# Mutating a nanobody against a Chryseobacterium C1q domain-containing protein

The target was a C1q domain-containing protein from Chryseobacterium.

Target sequence: MKKSILLILLGGFMYAQNGSVGIGITSPDPSAILDVKATNKGVLLPVVSLTSTADVTTVANPKTGFIVYNKAIVGSGTNAVDKGVYAFNGTVWEKMWSKTNIQAEVDKIPFITPVFAASNIGTSASIAANTITNLTFNTLYQNSPAGAQGAAGVFTGYTIQKAGGYVISYAVDIRNTSGDIDSGALVFVQKNGNNVCTYGTDKRYQFGGVSSTCTLRLALGDVITFRAQSSNTAYQIANTNVSISRISNN

Starting nanobody, numbered sequentially along the chain: QVQLVESGGGSVQAGGSLRLSCAASGNTSSLKWMGWFRQAPGKEREGVAALRTDSGKTYYADSVKGRFTVSLDNAKNTVYLQMNSLKPEDTALYYCAAADYDLDSRWRGRGLYQYWGQGTQVTVSA

A model of the two together, with the target as the first chain:
Amino acid sequence: MKKSILLILLGGFMYAQNGSVGIGITSPDPSAILDVKATNKGVLLPVVSLTSTADVTTVANPKTGFIVYNKAIVGSGTNAVDKGVYAFNGTVWEKMWSKTNIQAEVDKIPFITPVFAASNIGTSASIAANTITNLTFNTLYQNSPAGAQGAAGVFTGYTIQKAGGYVISYAVDIRNTSGDIDSGALVFVQKNGNNVCTYGTDKRYQFGGVSSTCTLRLALGDVITFRAQSSNTAYQIANTNVSISRISNN
Amino acid sequence: QVQLVESGGGSVQAGGSLRLSCAASGNTSSLKWMGWFRQAPGKEREGVAALRTDSGKTYYADSVKGRFTVSLDNAKNTVYLQMNSLKPEDTALYYCAAADYDLDSRWRGRGLYQYWGQGTQVTVSA
């Protein structure tokens, strides 16, 4: 009896006097009450079946900071629980969320995602009256996911990488070369070589242009390009900019 | 692309009549508006008459209302301008024009038309 008590006391003494517990480490960090070191092992938490986030009976009188793994999938609304690691906050069990686990909640947030934004800085050579001109862009601000068409310094548009609703915006400076002459300025948004949005205005002055938007449903692989035209006078295309933004996930 | 070819111009005495034709070819099913412009010597090109291809609704400059009629033959892709009670002031080069988008109330805006013919001369003598 006395020898067995002494052996128990020596074992307990060694662990009780350190003030912290090391698992797989003999010199725990001084700031850690529990220091766990391994390269090929994990910690298995208590596995419980919570009835809701407000459950205080499965783990009776839970303390702030208790951590469990919940395996139950039950309930509805804000009190629902599903599989995962939960920590008690003093009132309810809160789930630890990974990047993967929050994606479904992120997808519920209304969004505007710019996928392509480009400009052309500079003024073109003179273009004959009524000639329909393909626009190019020498500066790229956004191309994500990658889909820009053309080459560096001469981008032409964007290939759609995800089906959805899109807003396409543009501003195109169109100048006639013959002074103040009654003319027009037209901009065409093309899908796969076909006009889908065309907007224009009369103009009387040498300088001026077109700025507009259009909203389209677009499919994966649709190619968006831009054209401009001035009527009744020779013209130049000056500074331009365009953007394409996804606003819905089909 | 769309090509437009005018015909039917000529000389006539005041009070006479002419009928202009404009044959459209190419991607004509895309057209939403067709119309007629004219340019007198020393003057700027002005809108005369236009129509919507979907409804056939017609529009006229005040100077030609009641005298001119614009019409469309969809089977032939041809727009006509019937000009009656012609005046010396109607002497001009007449152009056909078309657009593949909706002009709405802006049908007189010559800068809004994408496609143009080469023109046909109308001369009205006193």
């Amino acid at each position: 009896m006395k020898k067995s008590i002494l052996l128990i006391l020596l074992g307990g003494f060694m662990y009780a006097q350190n003030g912290s517990v090391g698992i797989g480490i003999t010199s725990p960090d001084p700031s850690a009450i529990l220091d766990v070191k391994a390269t090929n092992k994990g910690v298995l938490l208590p596995v419980v079946s919570l009835t809701s986030t407000a459950d205080v009976t499965t783990v009776a009188n839970p303390k702030t900071g208790f951590i469990v793994y919940n395996k139950a999938i039950v309930g509805s609304g804000t009190n629902a629980v599903d599989k995962g690691v939960y920590a008690f906050n003093g009132t309810v069990w809160e789930k630890m969320w990974s990047k993967t686990n929050i994606q479904a909640e992120v997808d519920k947030i209304p969004f505007i995602t710019p996928v392509f934004a480009a400009s052309n800085i500079g003024t073109s050579a003179s273009i004959a009256a009524n000639t329909i001109t393909n626009l190019t862009f020498n500066t790229l601000y956004q191309n994500s996911p990658a889909g820009a068409q053309g080459a560096a310094g001469v981008f032409t548009g964007y290939t759609i990488q995800k089906a959805g609703g899109y807003v396409i915006s543009y501003a195109v400076d169109i100048r006639n070369t013959s002074g103040d002459i009654d003319s027009g300025a037209l901009v065409f948004v093309q899908k796969n070589g076909n006009n889908v949005c065309t907007y224009g205005t009369d103009k009387r002055y040498q300088f001026g242009g077109v700025s507009s938007t259009c909203t389209l449903r677009l499919a994966l692989g649709d190619v968006i390009t831009f054209r401009a035209q001035s009527s009744n006078t020779a013209y130049q295309i000056a500074n331009t900019n365009v953007s394409i933004s996804r606003i819905s996930n089909n | 692309q769309v090509q437009l070819v005018e015909s039917g111009g000529g000389s006539v005495q005041a009070g006479g009549s002419l009928r202009l034709s404009c044959a459209a070819s190419g991607n004509t099913s895309s057209l939403k508006w067709m119309g007629w412009f004219r340019q007198a010597p020393g003057k700027e090109r002005e809108g005369v008459a236009a129509l919507r291809t979907d409804s056939g609704k017609t529009y006229y400059a005040d100077s030609v209302k009641g005298r001119f009629t614009v019409s469309l033959d969809n089977a032939k892709n041809t727009v006509y301008l019937q000009m009656n009670s012609l005046k010396p002031e109607d002497t001009a080069l007449y152009y056909c024009a078309a657009a593949d988008y909706d002009l709405d109330s802006r049908w007189r805006g010559r800068g809004l038309y994408q496609y143009w013919g080469q023109g046909t001369q109308v001369t009205v003598s006193a």

All structures and binding outcomes described here were computed, and none was tested experimentally.

1. Ser55→Asn, in the nanobody's CDR2, left predicted binding essentially unchanged. Neither serine nor asparagine made a lasting contact with the target, which probably explains why the exchange mattered so little. The starting design remained the parent sequence.

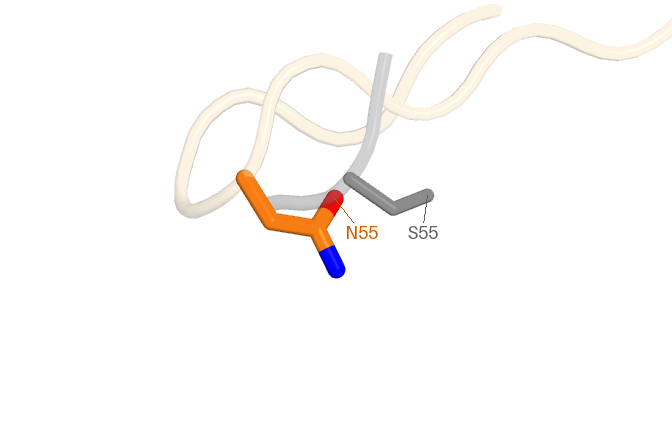
Ser55→Asn, with the old side chain in gray and the new in orange; target residues, blue in close-ups, are too distant to appear here. Here and below, any dashes link polar atoms that lie close in one sampled model; a bond that most other predictions lack is treated as absent in the text.

2. Gly111→Glu, in CDR3, made the nanobody less likely to bind, by the model. The glycine backbone had hydrogen-bonded to target Asp202, whereas the variant could not be placed reliably on the target. A negative charge near target Asp202 and Asp182 may have been repelled. The mutation was dropped.

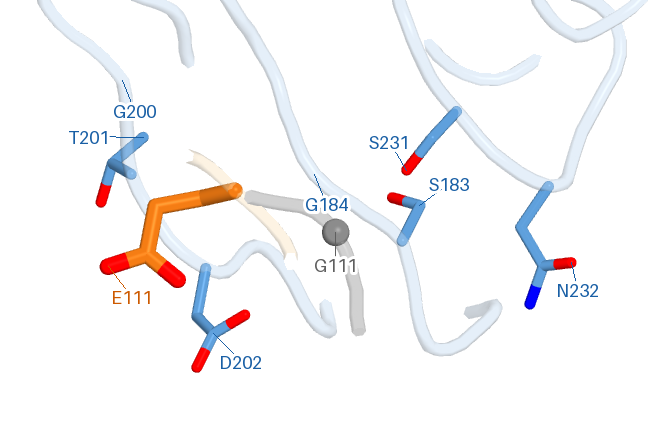
Gly111→Glu beside target Ser183, Gly184, Asp202, Ser231 and Asn232.

3. With Leu103→Ile and Gly111→Phe together, predicted binding was weaker. In the parent, Leu103 had no stable contact and Gly111 supplied the backbone bond to target Asp202. The variant's binding position was uncertain, so contacts could neither explain the loss nor assign it to one mutation. The parent sequence was kept.

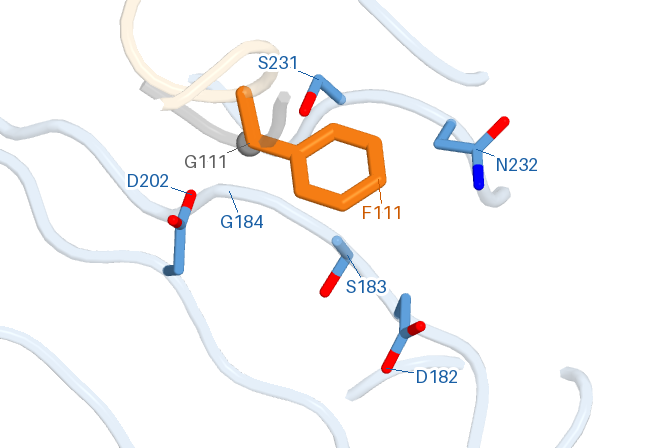
Gly111→Phe among target Asp182, Ser183, Asp202 and Asn232.

4. Asp100→Ser and Tyr101→Phe, both in CDR3, reduced predicted binding. Asp100 had hydrogen-bonded to target Asn195, and Tyr101 had rested against target Thr198. Serine is shorter than aspartate and phenylalanine lacks tyrosine's hydroxyl, so polar interactions may have suffered, although no dependable complex emerged to confirm this. Neither mutation was retained.

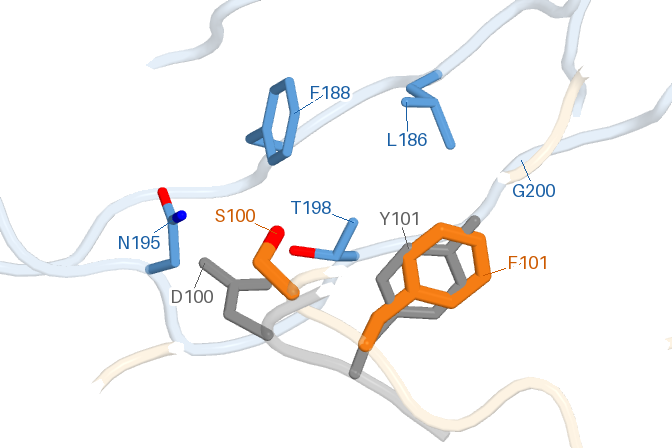
Asp100→Ser and Tyr101→Phe with target Leu186, Phe188, Asn195 and Thr198.

5. The variant carrying Leu112→Phe and Tyr113→Leu was inferior by the score and was set aside. Leu112 had lain against target Gly200, while Tyr113 only grazed target Ser231. A glycine in a strand leaves a shallow surface that leucine may fit better than a rigid ring. That reading was tentative, since two residues changed and the model settled on no clear arrangement.

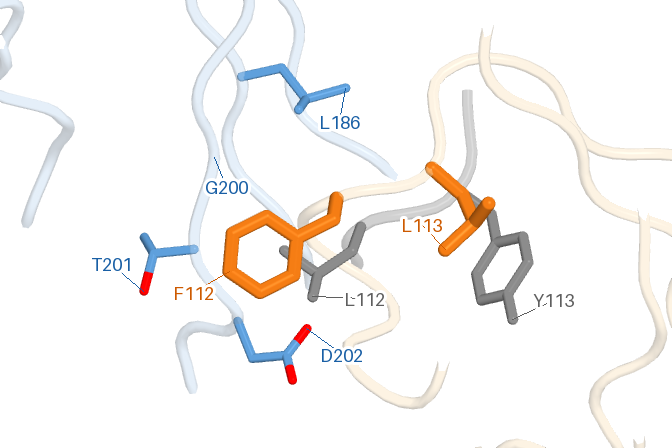
Leu112→Phe and Tyr113→Leu near target Leu186, Gly200, Thr201 and Asp202.

6. Combining Tyr101→Ser with Leu112→Ala was expected to hurt binding. The original side chains had covered target Thr198 and Gly200, and the variant had no trustworthy placement. Shortening both probably removed much of the surface that CDR3 buried against this strand. The parent sequence stayed as it was.

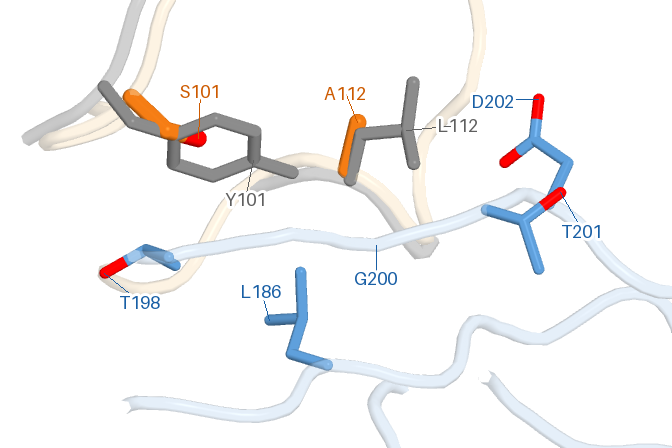
Tyr101→Ser and Leu112→Ala, overlaid on the parent's pose, with target Leu186, Thr198 and Gly200.

7. Leu103→Ile, Trp107→Tyr and Gly111→Leu together improved predicted binding. Positions 103 and 107 made no persistent contact before or after. Position 111 gave up its backbone bond to target Asp202, but the leucine nestled against target Asp182, Ser183 and Asn232, and its backbone hydrogen-bonded to target Ser231 and the backbone of Gly184. In the nanobody framework, Glu44 gained a hydrogen bond to the backbone of target Asp182, and Trp116 came to rest on target Asn130. Filling the space beside position 111 with an uncharged side chain was a plausible cause, though no mutation was tested alone. This variant became the parent sequence.

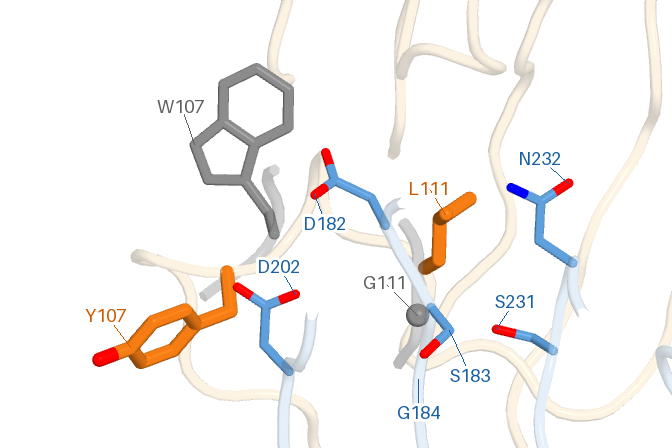
Gly111→Leu and Trp107→Tyr with target Asp182, Ser183, Gly184, Ser231 and Asn232.

8. After Trp33→Phe, Ser55→Asn and Leu111→Phe, predicted binding was far weaker. Of the three original residues, only Leu111 had steadily touched the target, and the variant yielded no reliable complex to compare. Ser55→Asn had been neutral alone, which pointed toward the other mutations or the combination. Trp33, in CDR1, might support the nanobody's loop structure without reaching the target, but the contacts left the cause open. The variant was discarded.

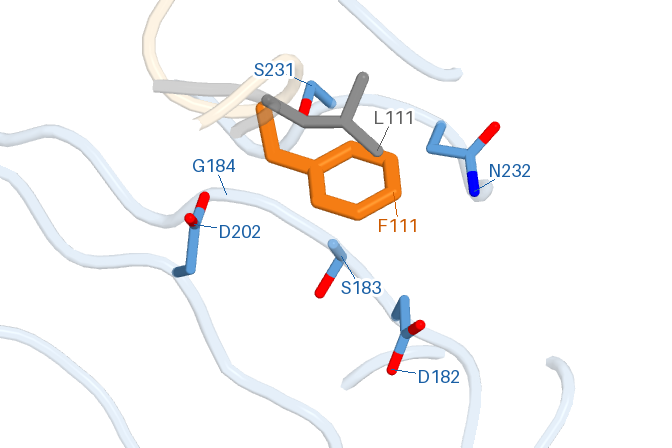
Leu111→Phe beside target Asp182, Ser183, Asp202 and Asn232.

9. Gly109→Phe paired with Leu111→Phe gave stronger predicted binding. Position 109 formed no stable contact with either residue. Phe111 preserved the packing against target Asp182, Ser183 and Asn232 and the backbone bond to Ser231, though not the bond to Gly184. Nearby, Tyr107 now leaned on target Asp202, and Arg110 gained packing and a salt bridge with target Asp182, while Glu44 lost its bond to that residue. The pair may have settled CDR3 more favorably against this acidic patch. Phenylalanine was evidently acceptable at position 111 in this setting, so its bulk alone was unlikely to explain variants 3 and 8. Both mutations entered the parent sequence.

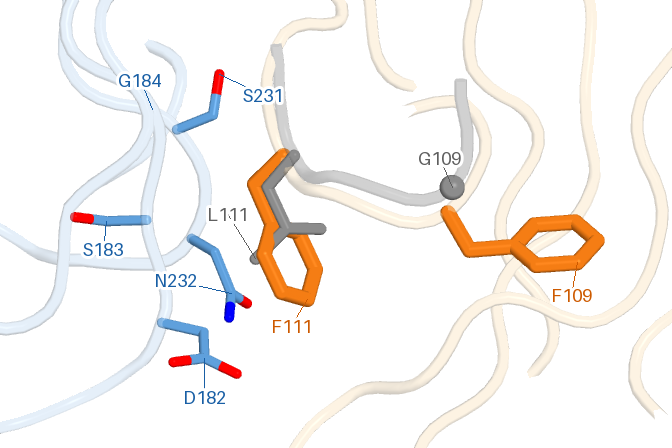
Gly109→Phe and Leu111→Phe with target Asp182, Ser183, Gly184, Ser231 and Asn232.

10. Tyr101→Leu, Leu112→Val and Gln114→Ser greatly reduced predicted binding. Leu101 still touched target Thr198 but no longer reached Leu186. Where Leu112 had spanned target Gly200, Thr201 and Asp202, valine met only Thr201, and the nanobody's Tyr107 also lost Asp202. Ser114 retained glutamine's contact with target Phe188 and its backbone bond to Gln229. Thinner coverage of the target's strands at positions 101 and 112 therefore seemed the likeliest cause. None of the mutations was kept.

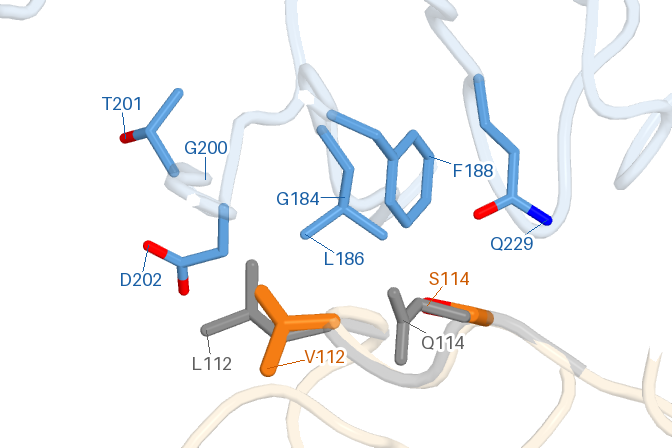
Leu112→Val and Gln114→Ser near target Phe188, Gly200, Thr201, Asp202 and Gln229.

11. A variant with Tyr101→Phe, Arg110→Lys and Phe111→Tyr was much less likely to bind, by the model. Phe101 maintained the packing on target Leu186 and Thr198, and Tyr111 even added a hydrogen bond to target Asn232. However, Arg110 had formed salt bridges with both target Asp182 and Asp202, and lysine held neither. Tyr107 and Leu112 also parted from target Asp202. Positive charge alone appeared insufficient, perhaps because arginine's broad guanidinium group can span two carboxylates more readily than lysine's amine. The other mutations may also have contributed, and the parent sequence was retained.

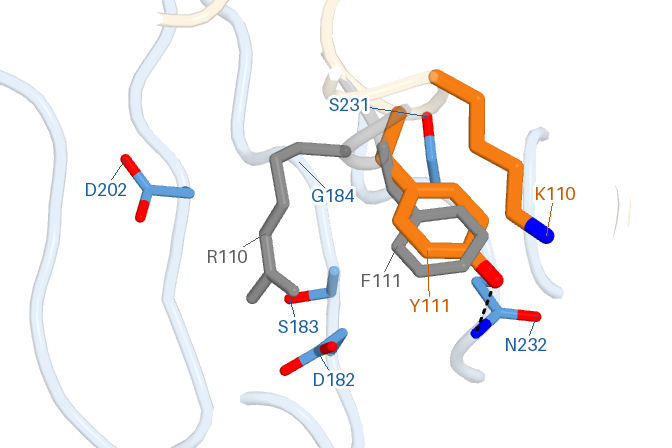
Arg110→Lys and Phe111→Tyr among target Asp182, Asp202, Ser231 and Asn232.

12. Arg110→Gln, Phe111→Gln and Tyr115→Met produced a variant far inferior by the score. They removed the charge that paired with the target's aspartates, the ring against target Ser183 and Asn232, and the ring against target Ile132. Any of these losses could have mattered, and the modeled complex was too uncertain to separate them. The variant was not carried forward.

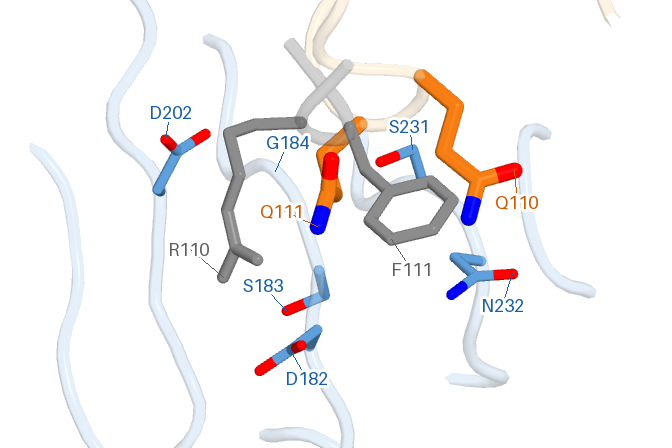
Arg110→Gln and Phe111→Gln with target Asp182, Ser183, Asp202 and Asn232.

13. On its own, Arg110→Ser weakened predicted binding. The short, neutral serine made no lasting target contact, so the salt bridges to Asp182 and Asp202 disappeared, along with the packing of Tyr107 and Leu112 on target Asp202. This single mutation isolated the arginine's importance and suggested that it also held its neighbors in place. Arg110 stayed in the parent sequence.

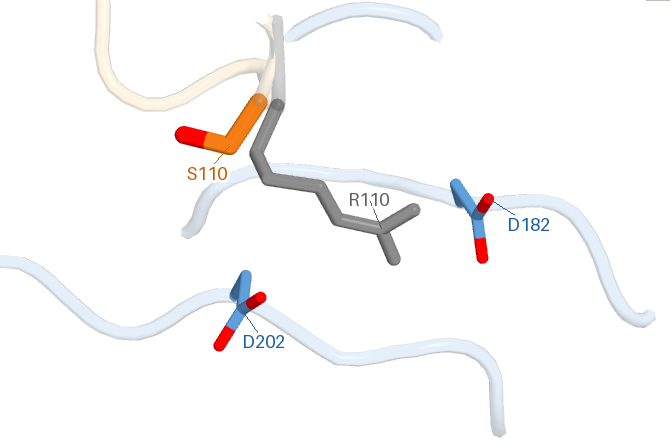
Arg110→Ser beside target Asp182 and Asp202.

14. Phe109→Leu was expected to help binding. Neither side chain steadily engaged the target, but the nanobody's Leu112 gained a contact with target Leu186. The benefit may have been indirect, through the shape of CDR3, since contacts at position 109 did not explain it. The mutation was kept.

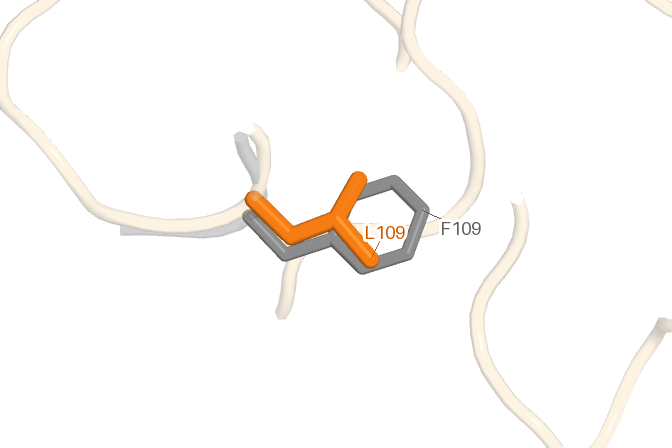
Phe109→Leu, with no target residue near enough to be drawn.

Variant 14 was the best design overall, with a confidently modeled interface and far stronger predicted binding than the starting nanobody. Its net mutations were Leu103→Ile, Trp107→Tyr, Gly109→Leu and Gly111→Phe, all in CDR3.

Final sequence: QVQLVESGGGSVQAGGSLRLSCAASGNTSSLKWMGWFRQAPGKEREGVAALRTDSGKTYYADSVKGRFTVSLDNAKNTVYLQMNSLKPEDTALYYCAAADYDIDSRYRLRFLYQYWGQGTQVTVSA

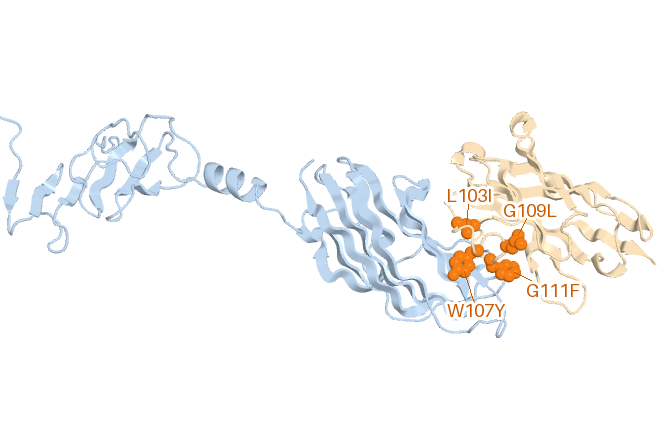
The final complex, with the target in pale blue, the nanobody in pale orange and the side chains that differ from the start as orange spheres.

Against this target, the predictions favored a CDR3 that paired with the acidic patch and covered the adjoining strands. Position 110 called for arginine, bridging target Asp182 and Asp202, with Tyr107 alongside. Position 111 suited a hydrophobic side chain, leucine or phenylalanine depending on the accompanying mutations, against target Asp182, Ser183 and Asn232. Tyr101 and Leu112 supplied broad packing over target Leu186, Thr198, Gly200 and Thr201. At position 109, leucine was preferred to phenylalanine despite making no steady contact.

Around this core, Asp100 hydrogen-bonded to target Asn195, Gln114 met target Phe188 and Gln229, and Tyr115 lay on target Ile132. The framework added a salt bridge from Glu44 to target Arg204 and contacts from Arg45 and Trp116 to target Asn232 and Asn130, respectively. None of these outer contacts was tested individually.

The predictions argued against glutamate at binder position 111, against replacing Arg110 and, on the evidence of combined mutations, against smaller side chains at positions 101 and 112.